The target was a PemK/MazF family toxin of a type II toxin-antitoxin system from Spirochaetales.

Target sequence: MPKKQTFLSDAEKTPSGAKKRHLRIIITDPDNDQNQVIVSVTTLRYPSQDKSCVLLPGEHPFIKEKSIVDFKRTTVMSYIQIFNGIQKGLLIRKEDISDELLKRIQKAATKSKYISDEIKSMFVYF

Starting nanobody, numbered sequentially: QVQLQESGGGLVQAGGSLRLSCAASGHTFMIGKMGWFRQAPGKEREFVGAITTGRGSTSYADSVKDRFTISRDNAKNTVYLEMNNLKPEDTAVYYCAAASPFRGYYYGPEYFDYWGQGTQVTVSS

Predicted starting complex, target first:
Amino acid sequence: MPKKQTFLSDAEKTPSGAKKRHLRIIITDPDNDQNQVIVSVTTLRYPSQDKSCVLLPGEHPFIKEKSIVDFKRTTVMSYIQIFNGIQKGLLIRKEDISDELLKRIQKAATKSKYISDEIKSMFVYF
Amino acid sequence: QVQLQESGGGLVQAGGSLRLSCAASGHTFMIGKMGWFRQAPGKEREFVGAITTGRGSTSYADSVKDRFTISRDNAKNTVYLEMNNLKPEDTAVYYCAAASPFRGYYYGPEYFDYWGQGTQVTVSS
Repeated sequence: MPKKQTFLSDAEKTPSGAKKRHLRIIITDPDNDQNQVIVSVTTLRYPSQDKSCVLLPGEHPFIKEKSIVDFKRTTVMSYIQIFNGIQKGLLIRKEDISDELLKRIQKAATKSKYISDEIKSMFVYF
Repeated sequence: QVQLQESGGGLVQAGGSLRLSCAASGHTFMIGKMGWFRQAPGKEREFVGAITTGRGSTSYADSVKDRFTISRDNAKNTVYLEMNNLKPEDTAVYYCAAASPFRGYYYGPEYFDYWGQGTQVTVSS
């Protein structure tokens, strides 16, 4: 999948027990095994949350409130996982982010203490 | 939308070995990690180990590191737990767990979405 592309995930339980869909953002090109790094967006509600990458309303149509990239949720997905998720209606394609926003997210991801060195090795595919 | 079924539990003498299996069914393409937890009577469920579906990275609790090995058969959507040099303190109900890719690489029980029914492992002295 092209980087900058976004999708909503299927509804999943939060730690509070509520079920929410979250905006996910592809931030790398595919590696040799067709894997890509995916970051997640969540609403900024508590001072304790990681504010290393803040997103404001209007930077994406799905972002209605001040939000953050929650780097604790950073993951890797293959092309086949993303494609099948969209085909089955479990992932919902949304608008691309801008080049400027992608660069902000990539810079913050590189500095994040919440992303493992294994995942950071994929940042050569930015 | 994912179902997990454990098998392979039983009674074993201390120092022995046992292999647990966990078969996943349903929307298995939406599994990002699979792993094992265990719960002894009167204790909280504790992490044993996990493997990611993409890169195959493993993580283990310190108490089982070097004795337990997790492997995965992608074609069968099955994860295995090889338990060696078993000790009486390994006695517990062992649960297979799975999570969507979006839970990240944190291994508290709150980061797993799907759970099996559990299989008893009893290690006699």

Every structure and binding outcome here was computed by a model, and none was measured.

## Mutant 1

The binder's replacements were Arg55 to His in CDR2 and Pro101 to Ser in CDR3. Arg55 had formed salt bridges with target Asp31 and Glu118, while Pro101 had rested on target Thr75 and Met77. Carrying both, the binder was predicted to attach far less firmly. No reliable pose emerged, so the contacts could not explain the loss.

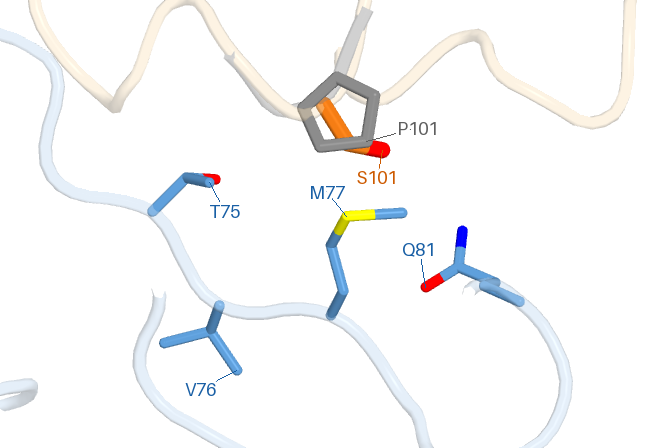
Pro101 to Ser near target Thr75 and Met77, with the old side chain gray, the new one orange and target residues blue. Dashes in these pictures mark polar contacts in a single prediction; the description keeps to bonds found in a majority of the models.

## Mutant 2

The starting binder next received Thr53 to Ile and Arg55 to Leu, both in CDR2. Thr53 had grazed target Gln81, and Arg55 had lain against Glu118 and Met122. What followed was a predicted enhancement of binding, and this became the working design. Ile53 made no lasting contact, but Leu55 nestled against target Val76, Glu118, Ile119 and Met122. This largely hydrophobic patch probably suited leucine well enough to offset the lost salt bridges.

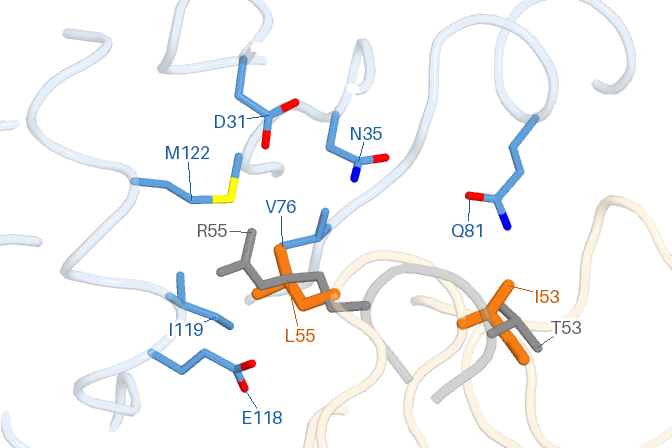
Arg55 to Leu and Thr53 to Ile near target Val76, Gln81, Glu118 and Met122.

## Mutant 3

In CDR3 came Tyr105 to Thr and Tyr106 to Arg. The tyrosines had touched target Ile119 and Lys72, respectively. With these, predicted affinity held about steady, and the working design was kept. Thr105 only brushed target Lys72, and Arg106 brought a like charge near it, suggesting that neither ring was essential.

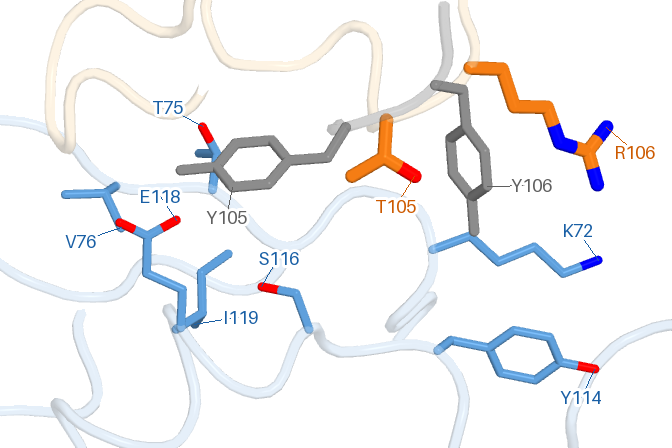
Tyr105 to Thr and Tyr106 to Arg near target Lys72 and Ile119.

## Mutant 4

This mutant combined Phe102 to Glu with Tyr106 to Ser. Phe102, in CDR3, had filled a pocket lined by target Phe7, Ser9, Arg24, Thr75, Met77 and Leu91, while Tyr106 had touched Lys72. The computed verdict was strongly destabilizing for binding. The binder could not be placed with confidence, but burying a charge in a partly hydrophobic pocket would plausibly be costly.

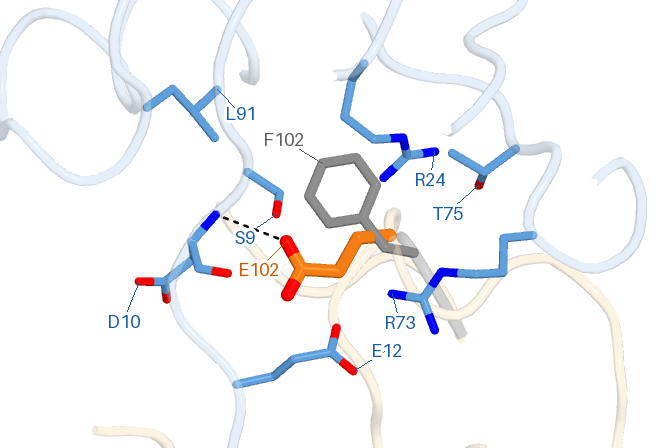
Phe102 to Glu near target Ser9, Arg24 and Leu91.

## Mutant 5

Ser100 to Tyr in CDR3 was paired with Tyr106 to Lys. Ser100 had scarcely reached target Glu12, and Tyr106 had leaned on Lys72. Together they greatly improved predicted binding, giving a new working design. Tyr100 lay against target Ser9 and hydrogen-bonded to it, while Lys106 found no stable partner. The pose shifted, bringing binder Met30 onto target Leu91, Phe102 onto Ile38 and Tyr105 onto Lys72. Tyrosine's longer reach and the reseating probably both helped.

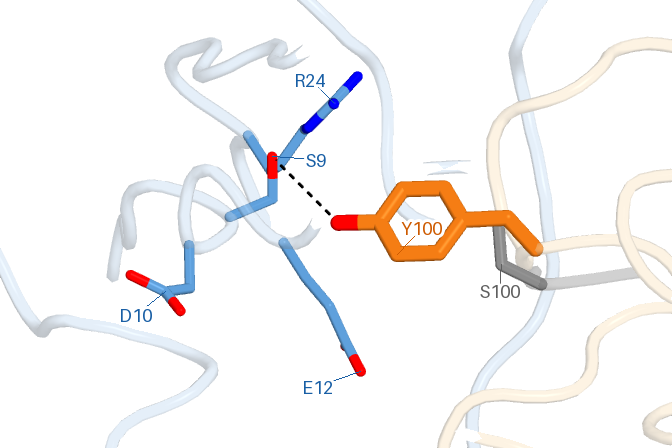
Ser100 to Tyr near target Ser9, Asp10 and Glu12.

## Mutant 6

The replacements were Phe102 to Leu and Asp113 to Asn, both in CDR3. Phe102 had occupied its pocket, and Asp113 had skimmed target Thr14. Carrying them, the binder was expected to attach much less firmly. No dependable pose was found. Since Asp113 had touched so little, the pocket may have needed more than hydrophobicity, perhaps a flat ring.

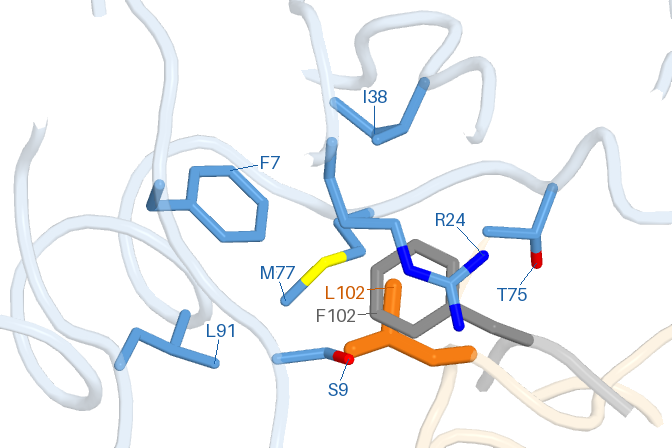
Phe102 to Leu near target Phe7, Ile38 and Met77.

## Mutant 7

Phe29 to Asn in CDR1 accompanied Leu55 to Arg. Phe29 had covered target Gln81, Asn84, Gly85 and Lys88 on a helix, plus Leu90, with a backbone hydrogen bond to Gln81. Leu55 had sat on the Val76 patch. A severe impairment of binding was predicted. Asn29 retained only target Asn84, and Arg55 hydrogen-bonded to the Glu118 backbone without regaining its salt bridges. Uncovering the helix was a likely cost, though undoing Leu55 may have contributed.

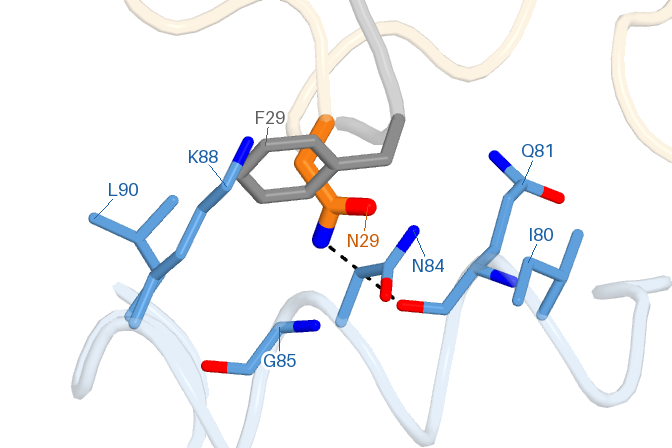
Phe29 to Asn near target Gln81, Asn84 and Leu90.

## Mutant 8

Here the binder took Phe29 to Ile and Asp113 to Tyr. Phe29 had spanned the target helix, while Asp113 had been marginally near Thr14. Its modelled affinity fell sharply. Tyr113 settled on target Thr14, and Ile29 kept the backbone bond, Asn84 and Leu90 but lost Gly85 and Lys88. A branched chain apparently substituted poorly for a ring.

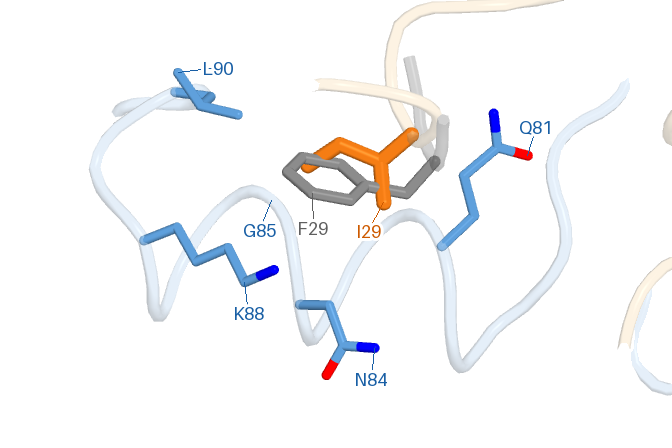
Phe29 to Ile near target Asn84, Gly85 and Lys88.

## Mutant 9

Gly54 to Pro in CDR2 came with Lys106 to Trp. Gly54 had made a backbone hydrogen bond to target Asn35, and Lys106 had lacked a regular partner. The pair was predicted to stabilize binding and was carried forward as the working design. Pro54 fitted against target Asn35, Val76 and Met77, Trp106 lay on Lys72, and Tyr100 gained Asp10. Both replacements added nonpolar contact, and proline may also have stiffened the loop.

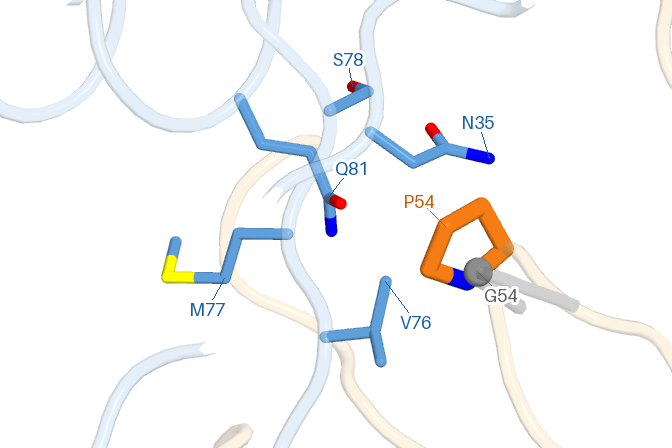
Gly54 to Pro near target Asn35, Val76 and Met77.

## Mutant 10

This mutant had Phe29 to His and Tyr100 to Lys. Phe29 had lain along the target helix, and Tyr100 had hydrogen-bonded to Ser9 and the Asp10 backbone. They had essentially no effect on predicted binding, so the working design stood. His29 touched target Ile80, Gln81 and Asn84 and kept the backbone bond, while Lys100 formed a salt bridge with Asp10. Histidine's ring may have sufficed, or the salt bridge may have masked a loss.

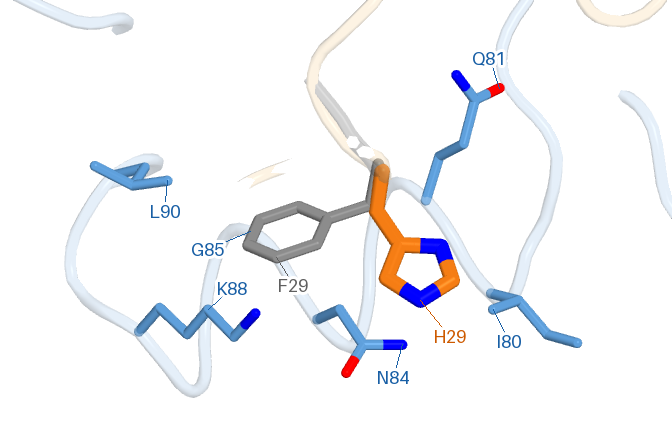
Phe29 to His near target Ile80, Gln81 and Asn84.

## Mutant 11

Ser57 to Asn in CDR2 joined Phe102 to Glu. Ser57 had hydrogen-bonded to target Glu118, and Phe102 had filled the pocket, its backbone bonded to Arg73. So altered, the binder was predicted to attach less firmly. Asn57 preserved its bond. Glu102 bonded to target Ser9 and Arg73 but gave up the pocket packing, the likelier cause.

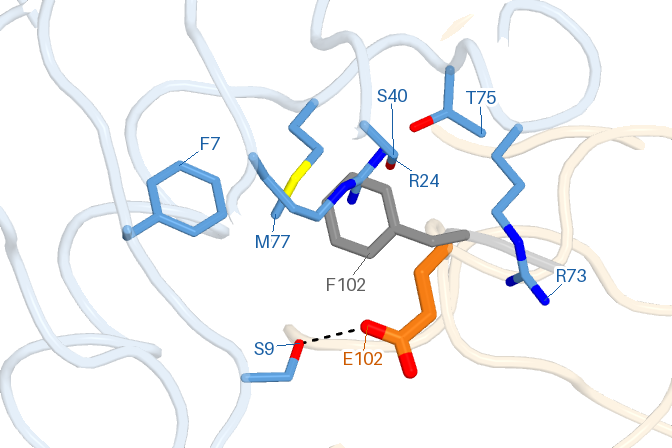
Phe102 to Glu near target Ser9, Arg24 and Arg73.

## Mutant 12

The binder was changed by Leu55 to Gly and, in CDR3, Arg103 to Gln. Leu55 had touched target Val76 and Glu118, and Arg103 had lain on Glu12, near the like-charged Arg73. The computed result was impaired binding. Gln103 hydrogen-bonded to target Arg73, but Gly55 held no consistent contact. Losing leucine's packing probably outweighed the relief of repulsion.

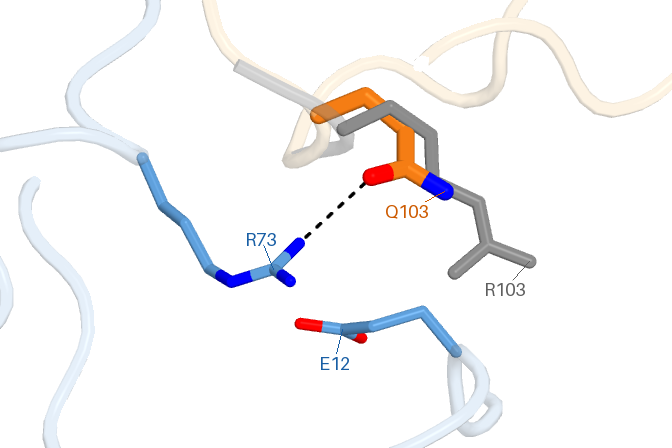
Arg103 to Gln near target Glu12 and Arg73.

## Mutant 13

Next came Pro54 to Ile and Trp106 to Arg. Pro54 had met target Asn35, Val76 and Met77, and Trp106 had covered Lys72. With both, expected affinity fell. Ile54 traded target Met77 for Gln81, and Arg106 stayed on Lys72 but approached the positive Arg73. Lost rigidity or repulsion could have been responsible, although arginine at 106 had been tolerated earlier.

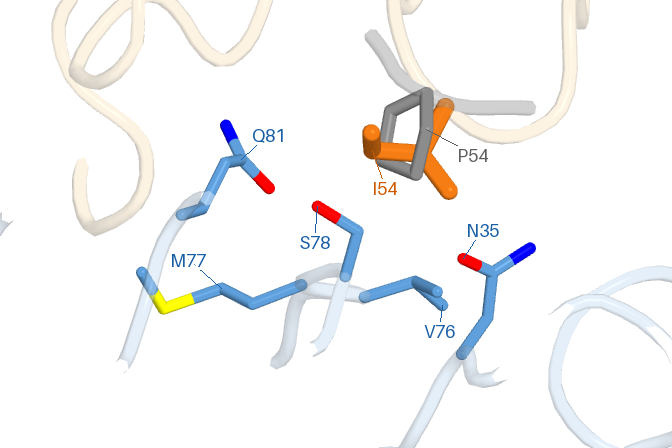
Pro54 to Ile near target Val76, Met77 and Gln81.

## Mutant 14

Ile53 to Val was combined with Phe102 to His. Ile53 had lightly touched target Val76 and Gln81, and Phe102 had sat in the pocket. The predicted effect on binding was heavily destabilizing. Val53 behaved like its predecessor, whereas His102 touched target Ser9, Glu12 and Arg24 but lost Phe7, Ile38, Thr75 and Met77. The smaller, polar ring seemed ill suited to the hydrophobic lining.

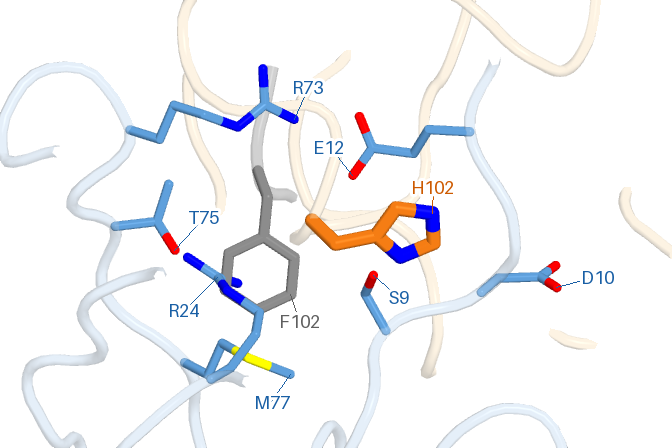
Phe102 to His near target Ser9, Glu12 and Arg24.

## Mutant 15

The adjacent replacements were Pro101 to Phe and Phe102 to His. Pro101 had touched target Met77 and made a backbone hydrogen bond to Thr75, beside the pocket holding Phe102. When introduced, they impaired modelled binding. Phe101 lost that bond but took over much of the pocket, leaving His102 against target Glu12. Refilling the pocket may explain why the loss was milder than in the previous mutant.

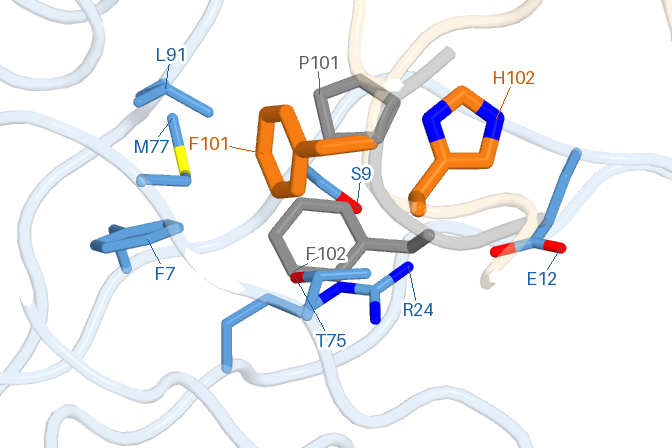
Pro101 to Phe and Phe102 to His near target Phe7, Glu12 and Met77.

## Mutant 16

The same positions received Pro101 to Ala and Phe102 to Tyr. Both old residues had touched target Met77, and Phe102 had also reached Phe7 and Ile38. This binder was predicted to attach far less firmly. Ala101 kept the Thr75 bond, but Tyr102 lost those three target residues and met Asp10, while CDR1 shed contacts. The added hydroxyl probably displaced the ring.

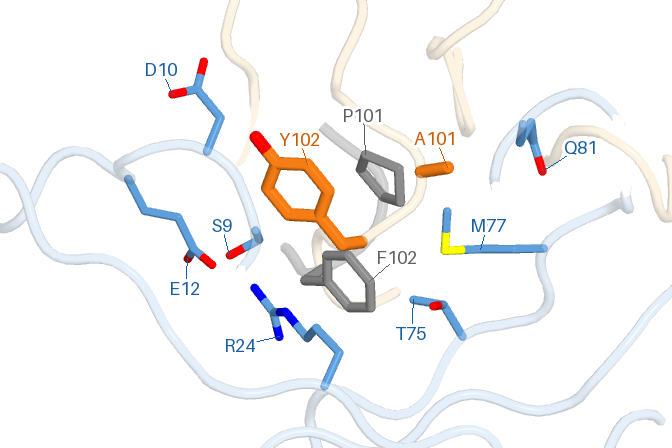
Pro101 to Ala and Phe102 to Tyr near target Asp10, Arg24 and Met77.

## Mutant 17

Pro54 to Ile was paired with Phe102 to Tyr. Pro54 had rested on target Asn35, Val76 and Met77, and Phe102 in the pocket. A large impairment of binding followed in the prediction. Ile54 kept those contacts. Tyr102 hydrogen-bonded to target Asp10 but again missed Phe7 and Ile38, and CDR1 again loosened, suggesting that the hydroxyl disturbed the wider fit.

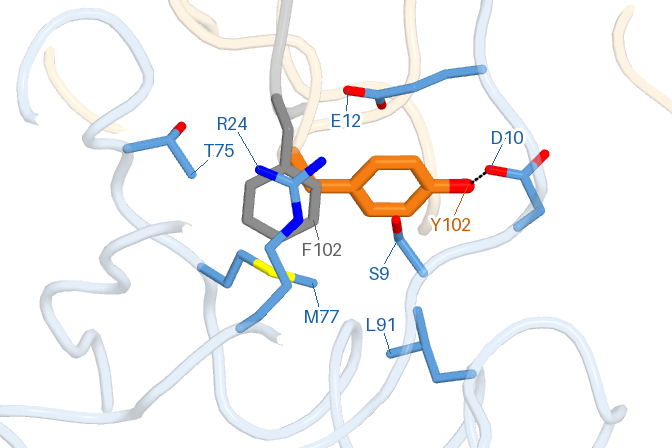
Phe102 to Tyr near target Asp10, Arg24 and Leu91.

## The final design

Mutant 9 was the best overall, predicted to bind far better than the start. It carried Ile53, Pro54, Leu55, Tyr100 and Trp106.

Final sequence: QVQLQESGGGLVQAGGSLRLSCAASGHTFMIGKMGWFRQAPGKEREFVGAITIPLGSTSYADSVKDRFTISRDNAKNTVYLEMNNLKPEDTAVYYCAAAYPFRGYWYGPEYFDYWGQGTQVTVSS

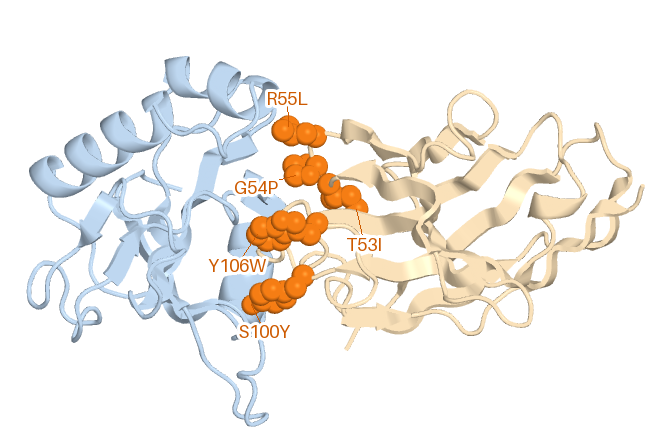
The final complex, with the target pale blue, the binder pale orange and side chains differing from the start as orange spheres.

Replacements always came in pairs, so single-position preferences remained inferences. Above all, the predictions favored binder Phe102 in the pocket around target Phe7, Ile38 and Met77, with Pro101 beside it. They also favored a ring at 29 along the Gln81 helix, proline at 54 and leucine at 55 around Val76, and a long side chain at 100 able to bond with Ser9 or Asp10. Positions 105 and 106 appeared more forgiving, with tryptophan at 106 in the best design.

The predictions argued against glutamate, leucine, histidine or tyrosine at 102, asparagine or isoleucine at 29, isoleucine at 54, and glycine at 55.